The target is a helix-turn-helix domain protein from Streptomyces.

Target sequence: MPARLLSIPAVAAVLDVDRRTVYRFVAAGDLPVVDLRTGTGRSRIRVPAACLDEFISSRAVIASRPRR

Starting minibinder: MSKEELLRKLEELAEEVKRTKSDREFKRTVERIIDYADGLYDLVENKSEGLADDVFYLIVMLFAVKNKKGPISEESKREVVSYVNRLIRLFTQ

Structure prediction before any mutation:
Amino acid sequence: MPARLLSIPAVAAVLDVDRRTVYRFVAAGDLPVVDLRTGTGRSRIRVPAACLDEFISSRAVIASRPRR
Amino acid sequence: MSKEELLRKLEELAEEVKRTKSDREFKRTVERIIDYADGLYDLVENKSEGLADDVFYLIVMLFAVKNKKGPISEESKREVVSYVNRLIRLFTQ
Repeated sequence: MPARLLSIPAVAAVLDVDRRTVYRFVAAGDLPVVDLRTGTGRSRIRVPAACLDEFISSRAVIASRPRR
Repeated sequence: MSKEELLRKLEELAEEVKRTKSDREFKRTVERIIDYADGLYDLVENKSEGLADDVFYLIVMLFAVKNKKGPISEESKREVVSYVNRLIRLFTQ
């Protein structure tokens, strides 16, 4: 069973940002989360890897410059 | 900062948010609430993933209320108080 979901600490590590920044991305609606809570248990918050990849791609800056 | 100190500050700020008179004051008060709530996340992140995720969710909800455009409403204040009370109950039940 492939693990295509990331925990919040894993997301912060992948993006190399502080947890505060992850809160802001999620609250802005830029980075979706899912809650895998079972029944009346505690929250289990995850970010789909595909969503994280899309988020990263959307912020890519084209660094290549044409030669003269 | 200890769990008890963080919870006491959160209780104080929940009462303070009810008395805010401007959007700027409201948002500053919610930002302080988020700071103390993040402290609770730090205390539990390596001890209980479920509790840490419960705290994370409530912090995101607090950010969402803070980031709403337009003038504050009594509903927004009630939402903040509700999220803070839920946060406190996670650590006192």

All structures and binding effects described here, however plausible, were computed rather than measured.

## Variant 1: D38G

D38G removed the side chain of the binder's Asp38, which reached from helix 2 to form a salt bridge with target Arg19 and both hydrogen-bonded to and leaned on target Tyr23. Predicted affinity fell, and the starting design remained the parent. No reliable bound arrangement emerged, perhaps because glycine both forfeits those contacts and loosens a helix.

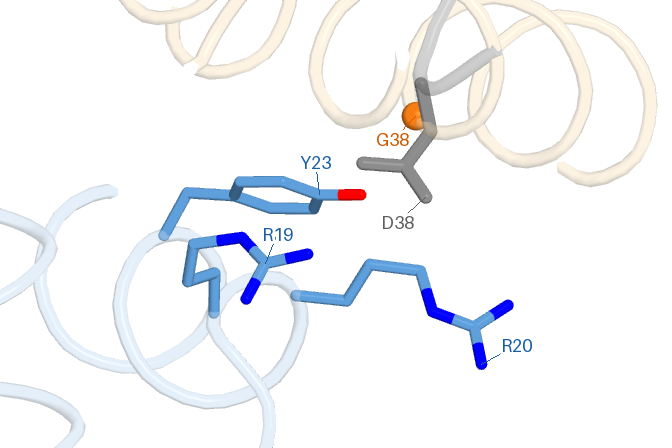
D38G beside target Arg19, Arg20 and Tyr23, with the old side chain in gray, the new residue in orange and target residues in blue. Here and below, any dashes link polar atoms that lie close in one sampled model; only those that persist from model to model count as bonds in the text.

## Variant 2: D38Q and I59F

D38Q neutralized the same aspartate, while I59F enlarged a helix 3 residue resting against target Tyr23. The pair was predicted to weaken binding greatly. The binder could not be placed with confidence; lost charge or crowding around Tyr23 could have been responsible.

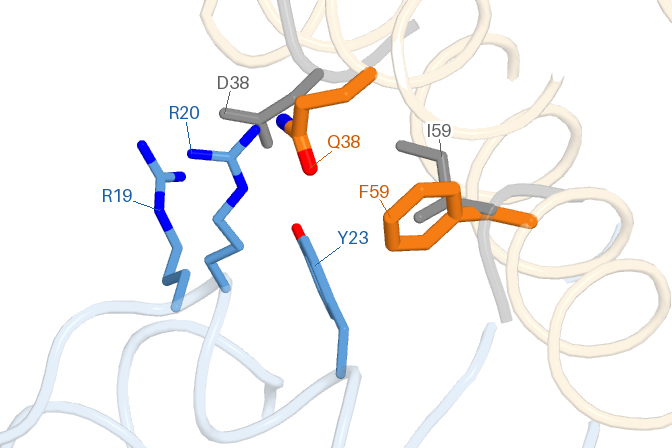
D38Q and I59F with target Arg19, Arg20 and Tyr23.

## Variant 3: F56L and A64Y

On helix 3, F56L shrank a side chain lying against target Ile8, Val22, Tyr23 and Ile45, and A64Y enlarged one that grazed Ala27. Predicted affinity hardly moved, and neither edit was kept. Leu56 reached only Ile8 and Tyr23, while Tyr64 covered target Val26 and Ala27, so new packing may have offset what was lost.

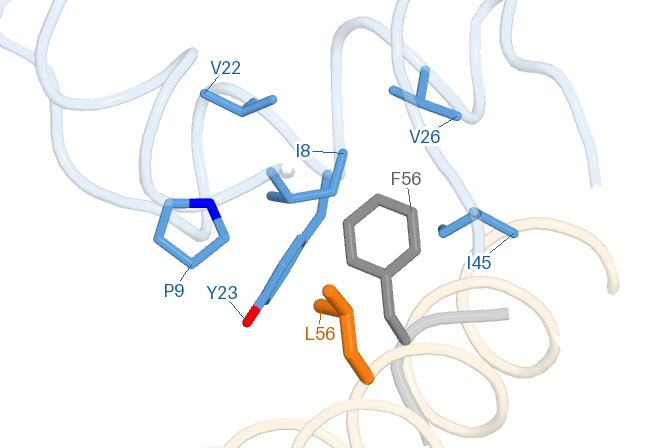
F56L among target Ile8, Pro9, Val22, Tyr23, Val26 and Ile45.

## Variant 4: D42G and A64K

D42G removed a helix 2 salt bridge to target Arg19, and A64K lengthened the alanine brushing target Ala27. This was a far better predicted binder and became the parent. Gly42 scarcely met Arg19, while Lys64 lay against Ala27. Lysine's hydrocarbon stem may have supplied useful packing, but the contacts hardly explain so large a gain, and neither edit was tested alone.

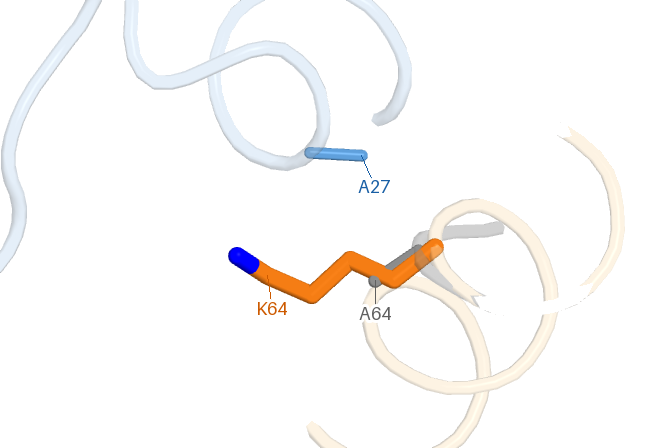
A64K next to target Ala27.

## Variant 5: D38Q and D53T

D38Q altered the aspartate now bridging target Arg19 and Arg20. D53T replaced a helix 3 residue that lay along the target's Ser43–Ile45 loop, hydrogen-bonded to the Ile45 backbone and paired with Arg46. Predicted affinity fell steeply. No trustworthy complex resulted, suggesting that at least one of these carboxylates helped position the binder.

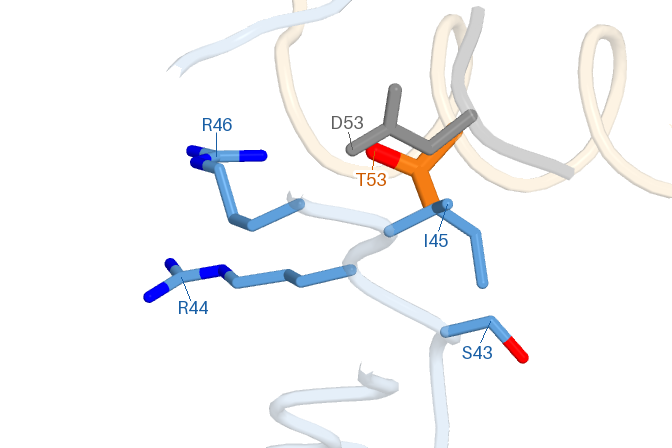
D53T with target Ser43, Arg44, Ile45 and Arg46.

## Variant 6: I59L and F63Y

I59L reshaped a contact with target Tyr23, and F63Y added a hydroxyl to the helix 3 ring touching target Tyr23, Arg24 and Ala27. The variant was predicted to bind more weakly. Both new residues kept the same partners, leaving the decline unexplained.

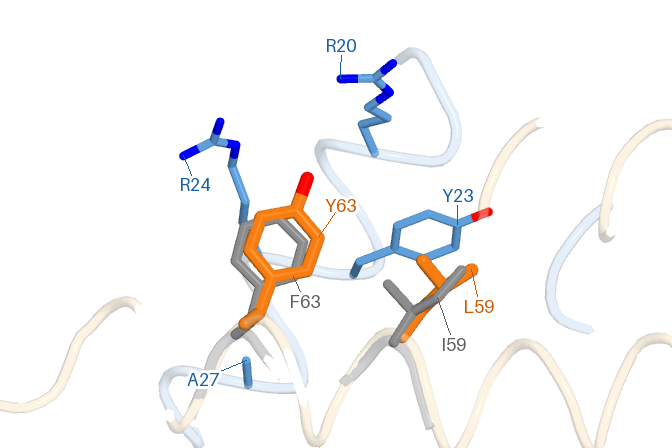
F63Y and I59L near target Arg20, Tyr23, Arg24 and Ala27.

## Variant 7: Y57L

Y57L replaced a helix 3 tyrosine that had no consistent contact with the target. It was predicted to strengthen binding and was carried forward. Leu57 settled against target Ile45, although the binder's Asp53 lost its salt bridge to target Arg46. The fit between two aliphatic side chains was probably worth more than that ion pair.

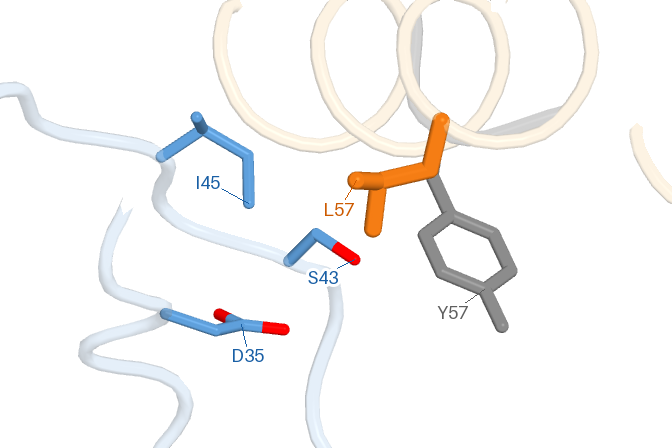
Y57L with target Asp35, Ser43 and Ile45.

## Variant 8: D53M and F56I

D53M removed the carboxylate bonded to the backbone of target Ile45, and F56I removed the ring nestled among target Ile8, Val22, Tyr23, Val26 and Ile45. The result was a much poorer predicted binder, with no dependable docking. Methionine is a poor hydrogen-bond acceptor and isoleucine has less reach than phenylalanine, so either could have undermined the fit.

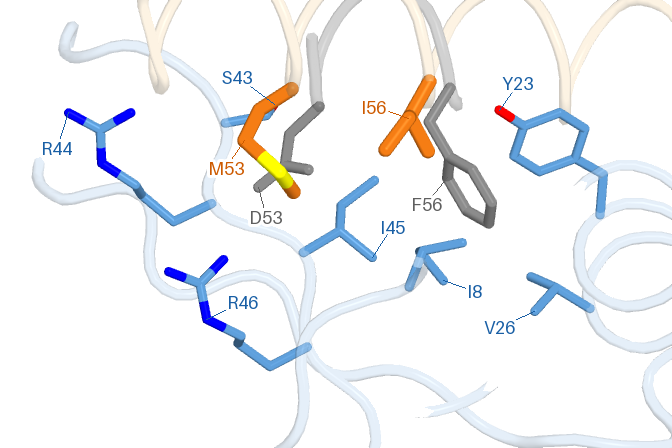
D53M and F56I amid target Ile8, Tyr23, Val26 and Ser43 through Arg46.

## Variant 9: E31D

E31D shortened a helix 2 glutamate that only skimmed target Arg24. Predicted binding was essentially unchanged, and the parent stayed. Asp31 made no lasting contact, but there was probably little to lose.

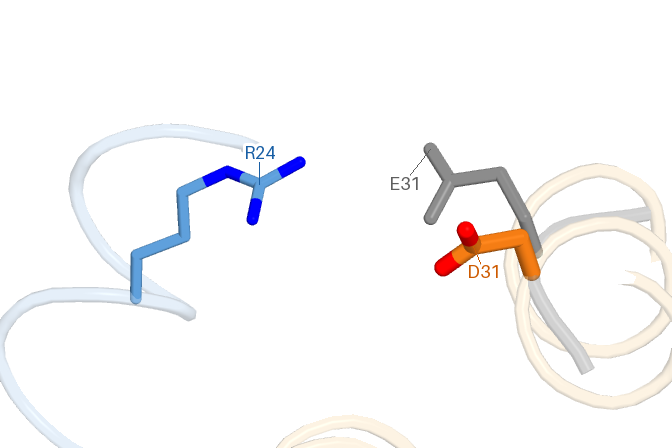
E31D near target Arg24.

## Variant 10: S48D

S48D put a charge in the loop before helix 3, where serine had no regular target partner. Predicted affinity held level, so the edit was dropped. Asp48 found no partner either, suggesting that extra negative charge needs proper placement to help, even against this arginine-rich surface.

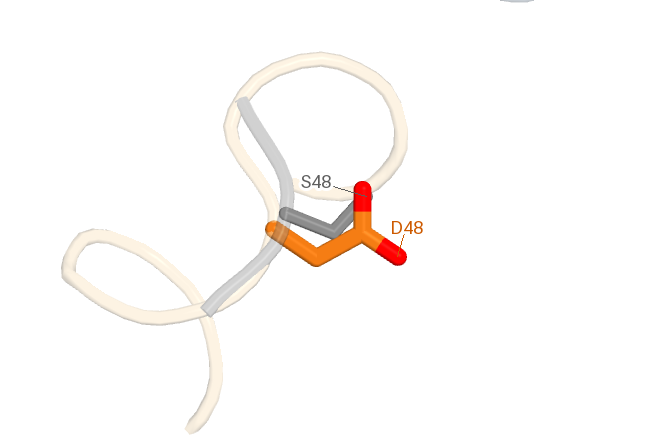
S48D, with no target residue close enough to be drawn.

## Variant 11: F56W and I59Y

F56W enlarged the ring in the hydrophobic patch around target Ile8 and Ile45, and I59Y enlarged its neighbor on target Tyr23. Together they were predicted to weaken binding severely. The binder's placement became uncertain, plausibly because two bulkier aromatics one turn apart could not both fit.

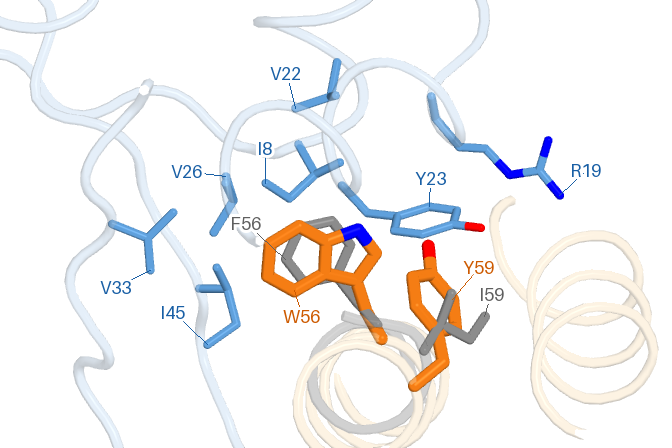
F56W and I59Y with target residues including Ile8, Val22, Tyr23, Val26 and Ile45.

## Variant 12: D38N and D53L

D38N neutralized the partner of target Arg19, Arg20 and Tyr23, while D53L replaced the aspartate holding the target's loop at Ile45. Predicted affinity dropped sharply, and no convincing complex formed. Both replacements roughly preserve aspartate's shape, which points to charge or hydrogen bonding as the requirement at one or both sites.

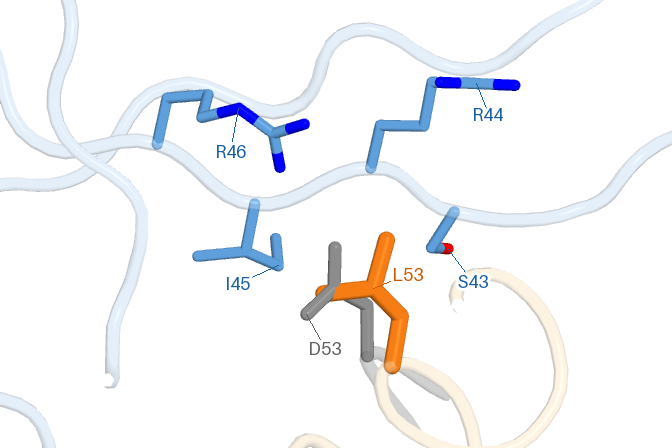
D53L beside target Ser43, Arg44, Ile45 and Arg46.

## Variant 13: F63N

F63N exchanged the ring spanning target Tyr23, Arg24 and Ala27 for a small amide. The variant was predicted to bind about as well as the parent and was not kept. Asn63 touched only Ala27, so the ring's broader contact apparently contributed little.

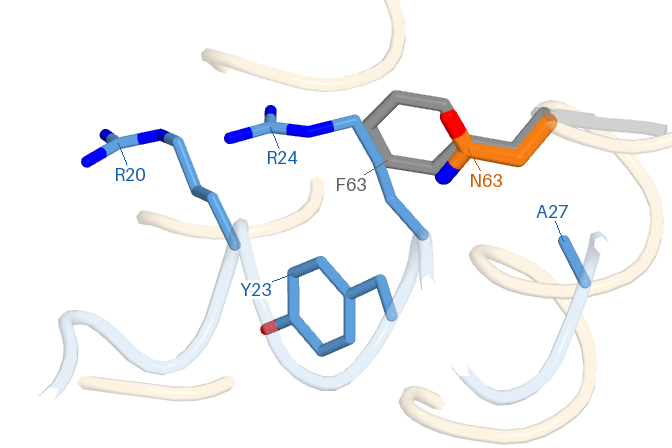
F63N with target Arg20, Tyr23, Arg24 and Ala27.

## Variant 14: Y41E and E49Y

Y41E replaced a helix 2 ring resting on target Arg19, and E49Y removed a helix 3 salt bridge to target Arg46. This made a far poorer predicted binder. Glu41 gained a salt bridge to Arg19 and a hydrogen bond to target Tyr23, whereas Tyr49 merely grazed target Ser43. The new polar contacts seemingly could not repay the loss of the ring, the Arg46 pairing or both.

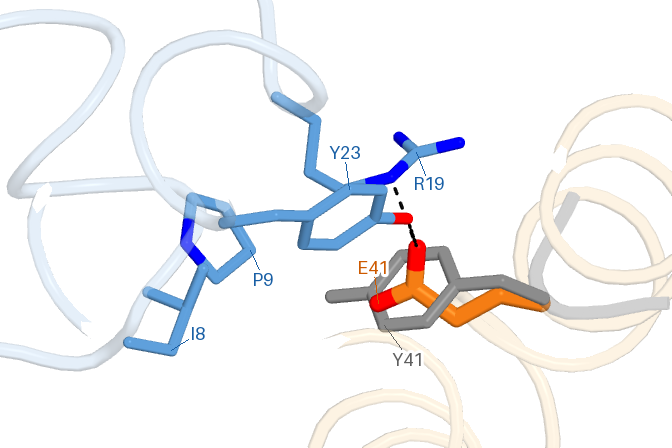
Y41E with target Ile8, Pro9, Arg19 and Tyr23.

## Variant 15: G39E and G50S

G39E and G50S added side chains to a helix 2 glycine without stable target contact and a helix 3 glycine just brushing target Arg42 and Ser43. Predicted affinity fell. Glu39 stayed unengaged, and Ser50 met Arg42 as the binder's Leu51 lost it. That disturbance may have outweighed new salt bridges elsewhere, to target Arg20 and Arg46.

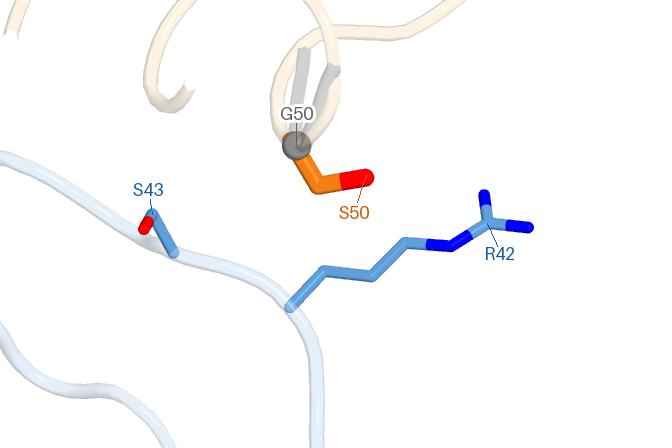
G50S beside target Arg42 and Ser43.

## Variant 16: D35G and F63L

D35G removed a helix 2 salt bridge to target Arg20, and F63L replaced the ring on target Tyr23, Arg24 and Ala27. Predicted to bind more tightly, this variant became the parent. Leu63 kept all three partners, Gly35 had none, and the binder's Lys66 came near the like-charged Arg24. Leucine may have fitted more comfortably, but the contacts neither explain the gain nor assign it to one edit.

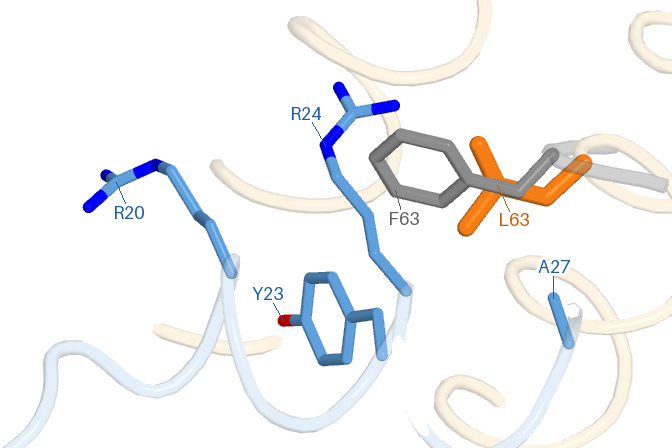
F63L with target Arg20, Tyr23, Arg24 and Ala27.

## Variant 17: D38Q and S48Q

D38Q again altered the aspartate engaging target Arg19, Arg20 and Tyr23, and S48Q lengthened a loop serine now skimming target Arg42. The pair was predicted to weaken binding. Gln48 had no persistent contact, and Gln38 still lay against Arg20 and Tyr23 but without salt bridges or hydrogen bonds. That loss was the likely cause, despite new hydrogen bonds from the binder's loop to Arg19.

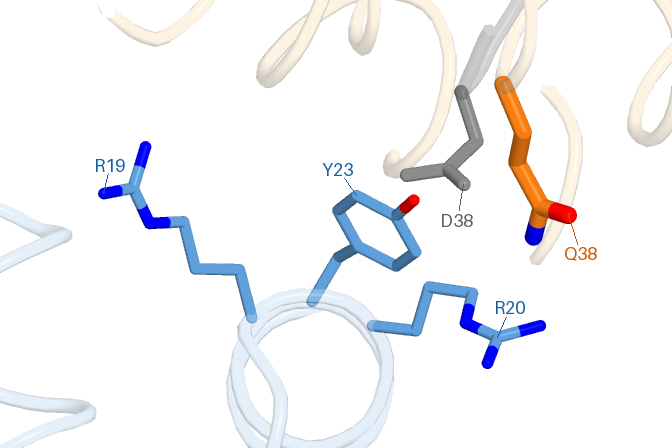
D38Q among target Arg19, Arg20 and Tyr23.

## Variant 18: L7I and L63D

L7I changed a helix 1 residue outside the interface, while L63D replaced the leucine on target Tyr23, Arg24 and Ala27. Predicted affinity declined. Ile7 remained out of contact, and Asp63 retained only Ala27. Since asparagine had been tolerated here, placing a charge against Ala27 may have been costly, though Ile7 could also have affected the binder's fold.

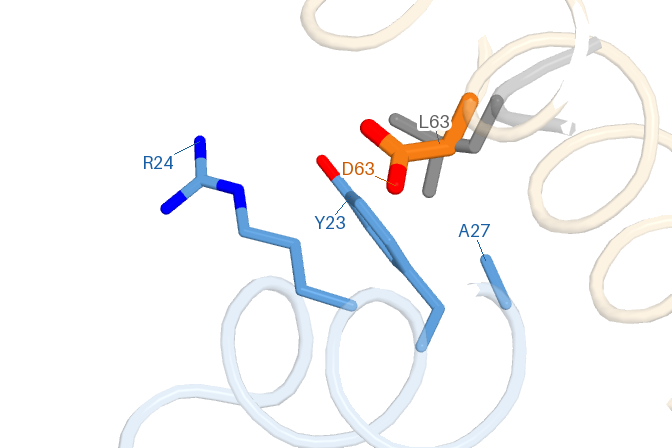
L63D with target Tyr23, Arg24 and Ala27.

## Variant 19: E49R and L57Y

E49R reversed the charge paired with target Arg46, and L57Y returned the leucine on target Ile45 to tyrosine. This was a poorer predicted binder. Arg49 lay against target Pro9, Tyr57 only brushed target Ser43, and the binder's Asp53 regained Arg46. Undoing the favorable Y57L could account for the decline, so the charge reversal's share is uncertain.

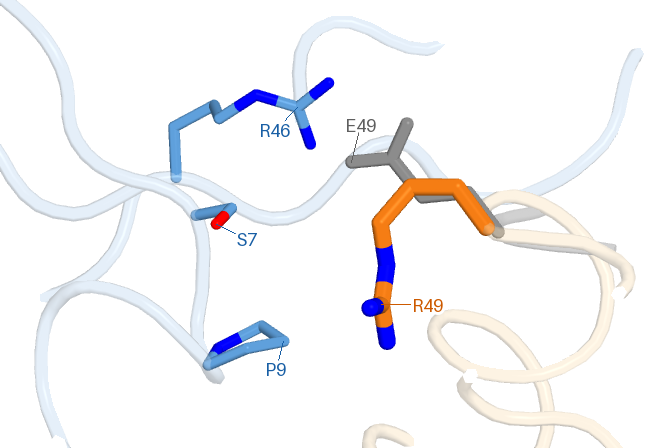
E49R near target Ser7, Pro9 and Arg46.

## The final design

The best design was variant 16, carrying D35G, D42G, Y57L, F63L and A64K. It had a confidently modelled interface and was predicted to bind far more tightly than the start.

Final sequence: MSKEELLRKLEELAEEVKRTKSDREFKRTVERIIGYADGLYGLVENKSEGLADDVFLLIVMLLKVKNKKGPISEESKREVVSYVNRLIRLFTQ

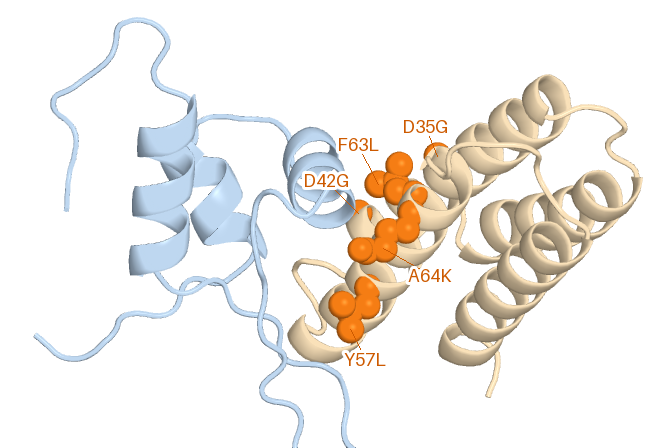
The final complex, with the target in pale blue, the binder in pale orange and side chains that differ from the start as orange spheres.

## What this target wants

The predictions favor a hydrophobic helix face flanked by well-placed acids. On the binder, Phe56, Leu57, Ile59, Val60 and Leu63 covered target Ile8, Tyr23, Val26, Ala27 and Ile45, with Lys64 at the edge. Leucine at 57 was the only gain isolated by a single edit, while position 63 tolerated a smaller neutral residue.

Among the binder's acids, the predictions most consistently favor Asp38, facing target Arg19, Arg20 and Tyr23, and Asp53, holding the Ile45 backbone, although Asp53 was never changed alone. Glu49, opposite target Arg46, also seems worth keeping. The binder's Asp54 engaged target Arg37, Arg42 and Ser43 but went untested, and its acids at 35 and 42 were dispensable.

The predictions argue against neutralizing binder positions 38 or 53 and, on the evidence of paired edits, against aromatics at 59 or an acid at 63. More salt bridges did not by themselves make a better predicted binder.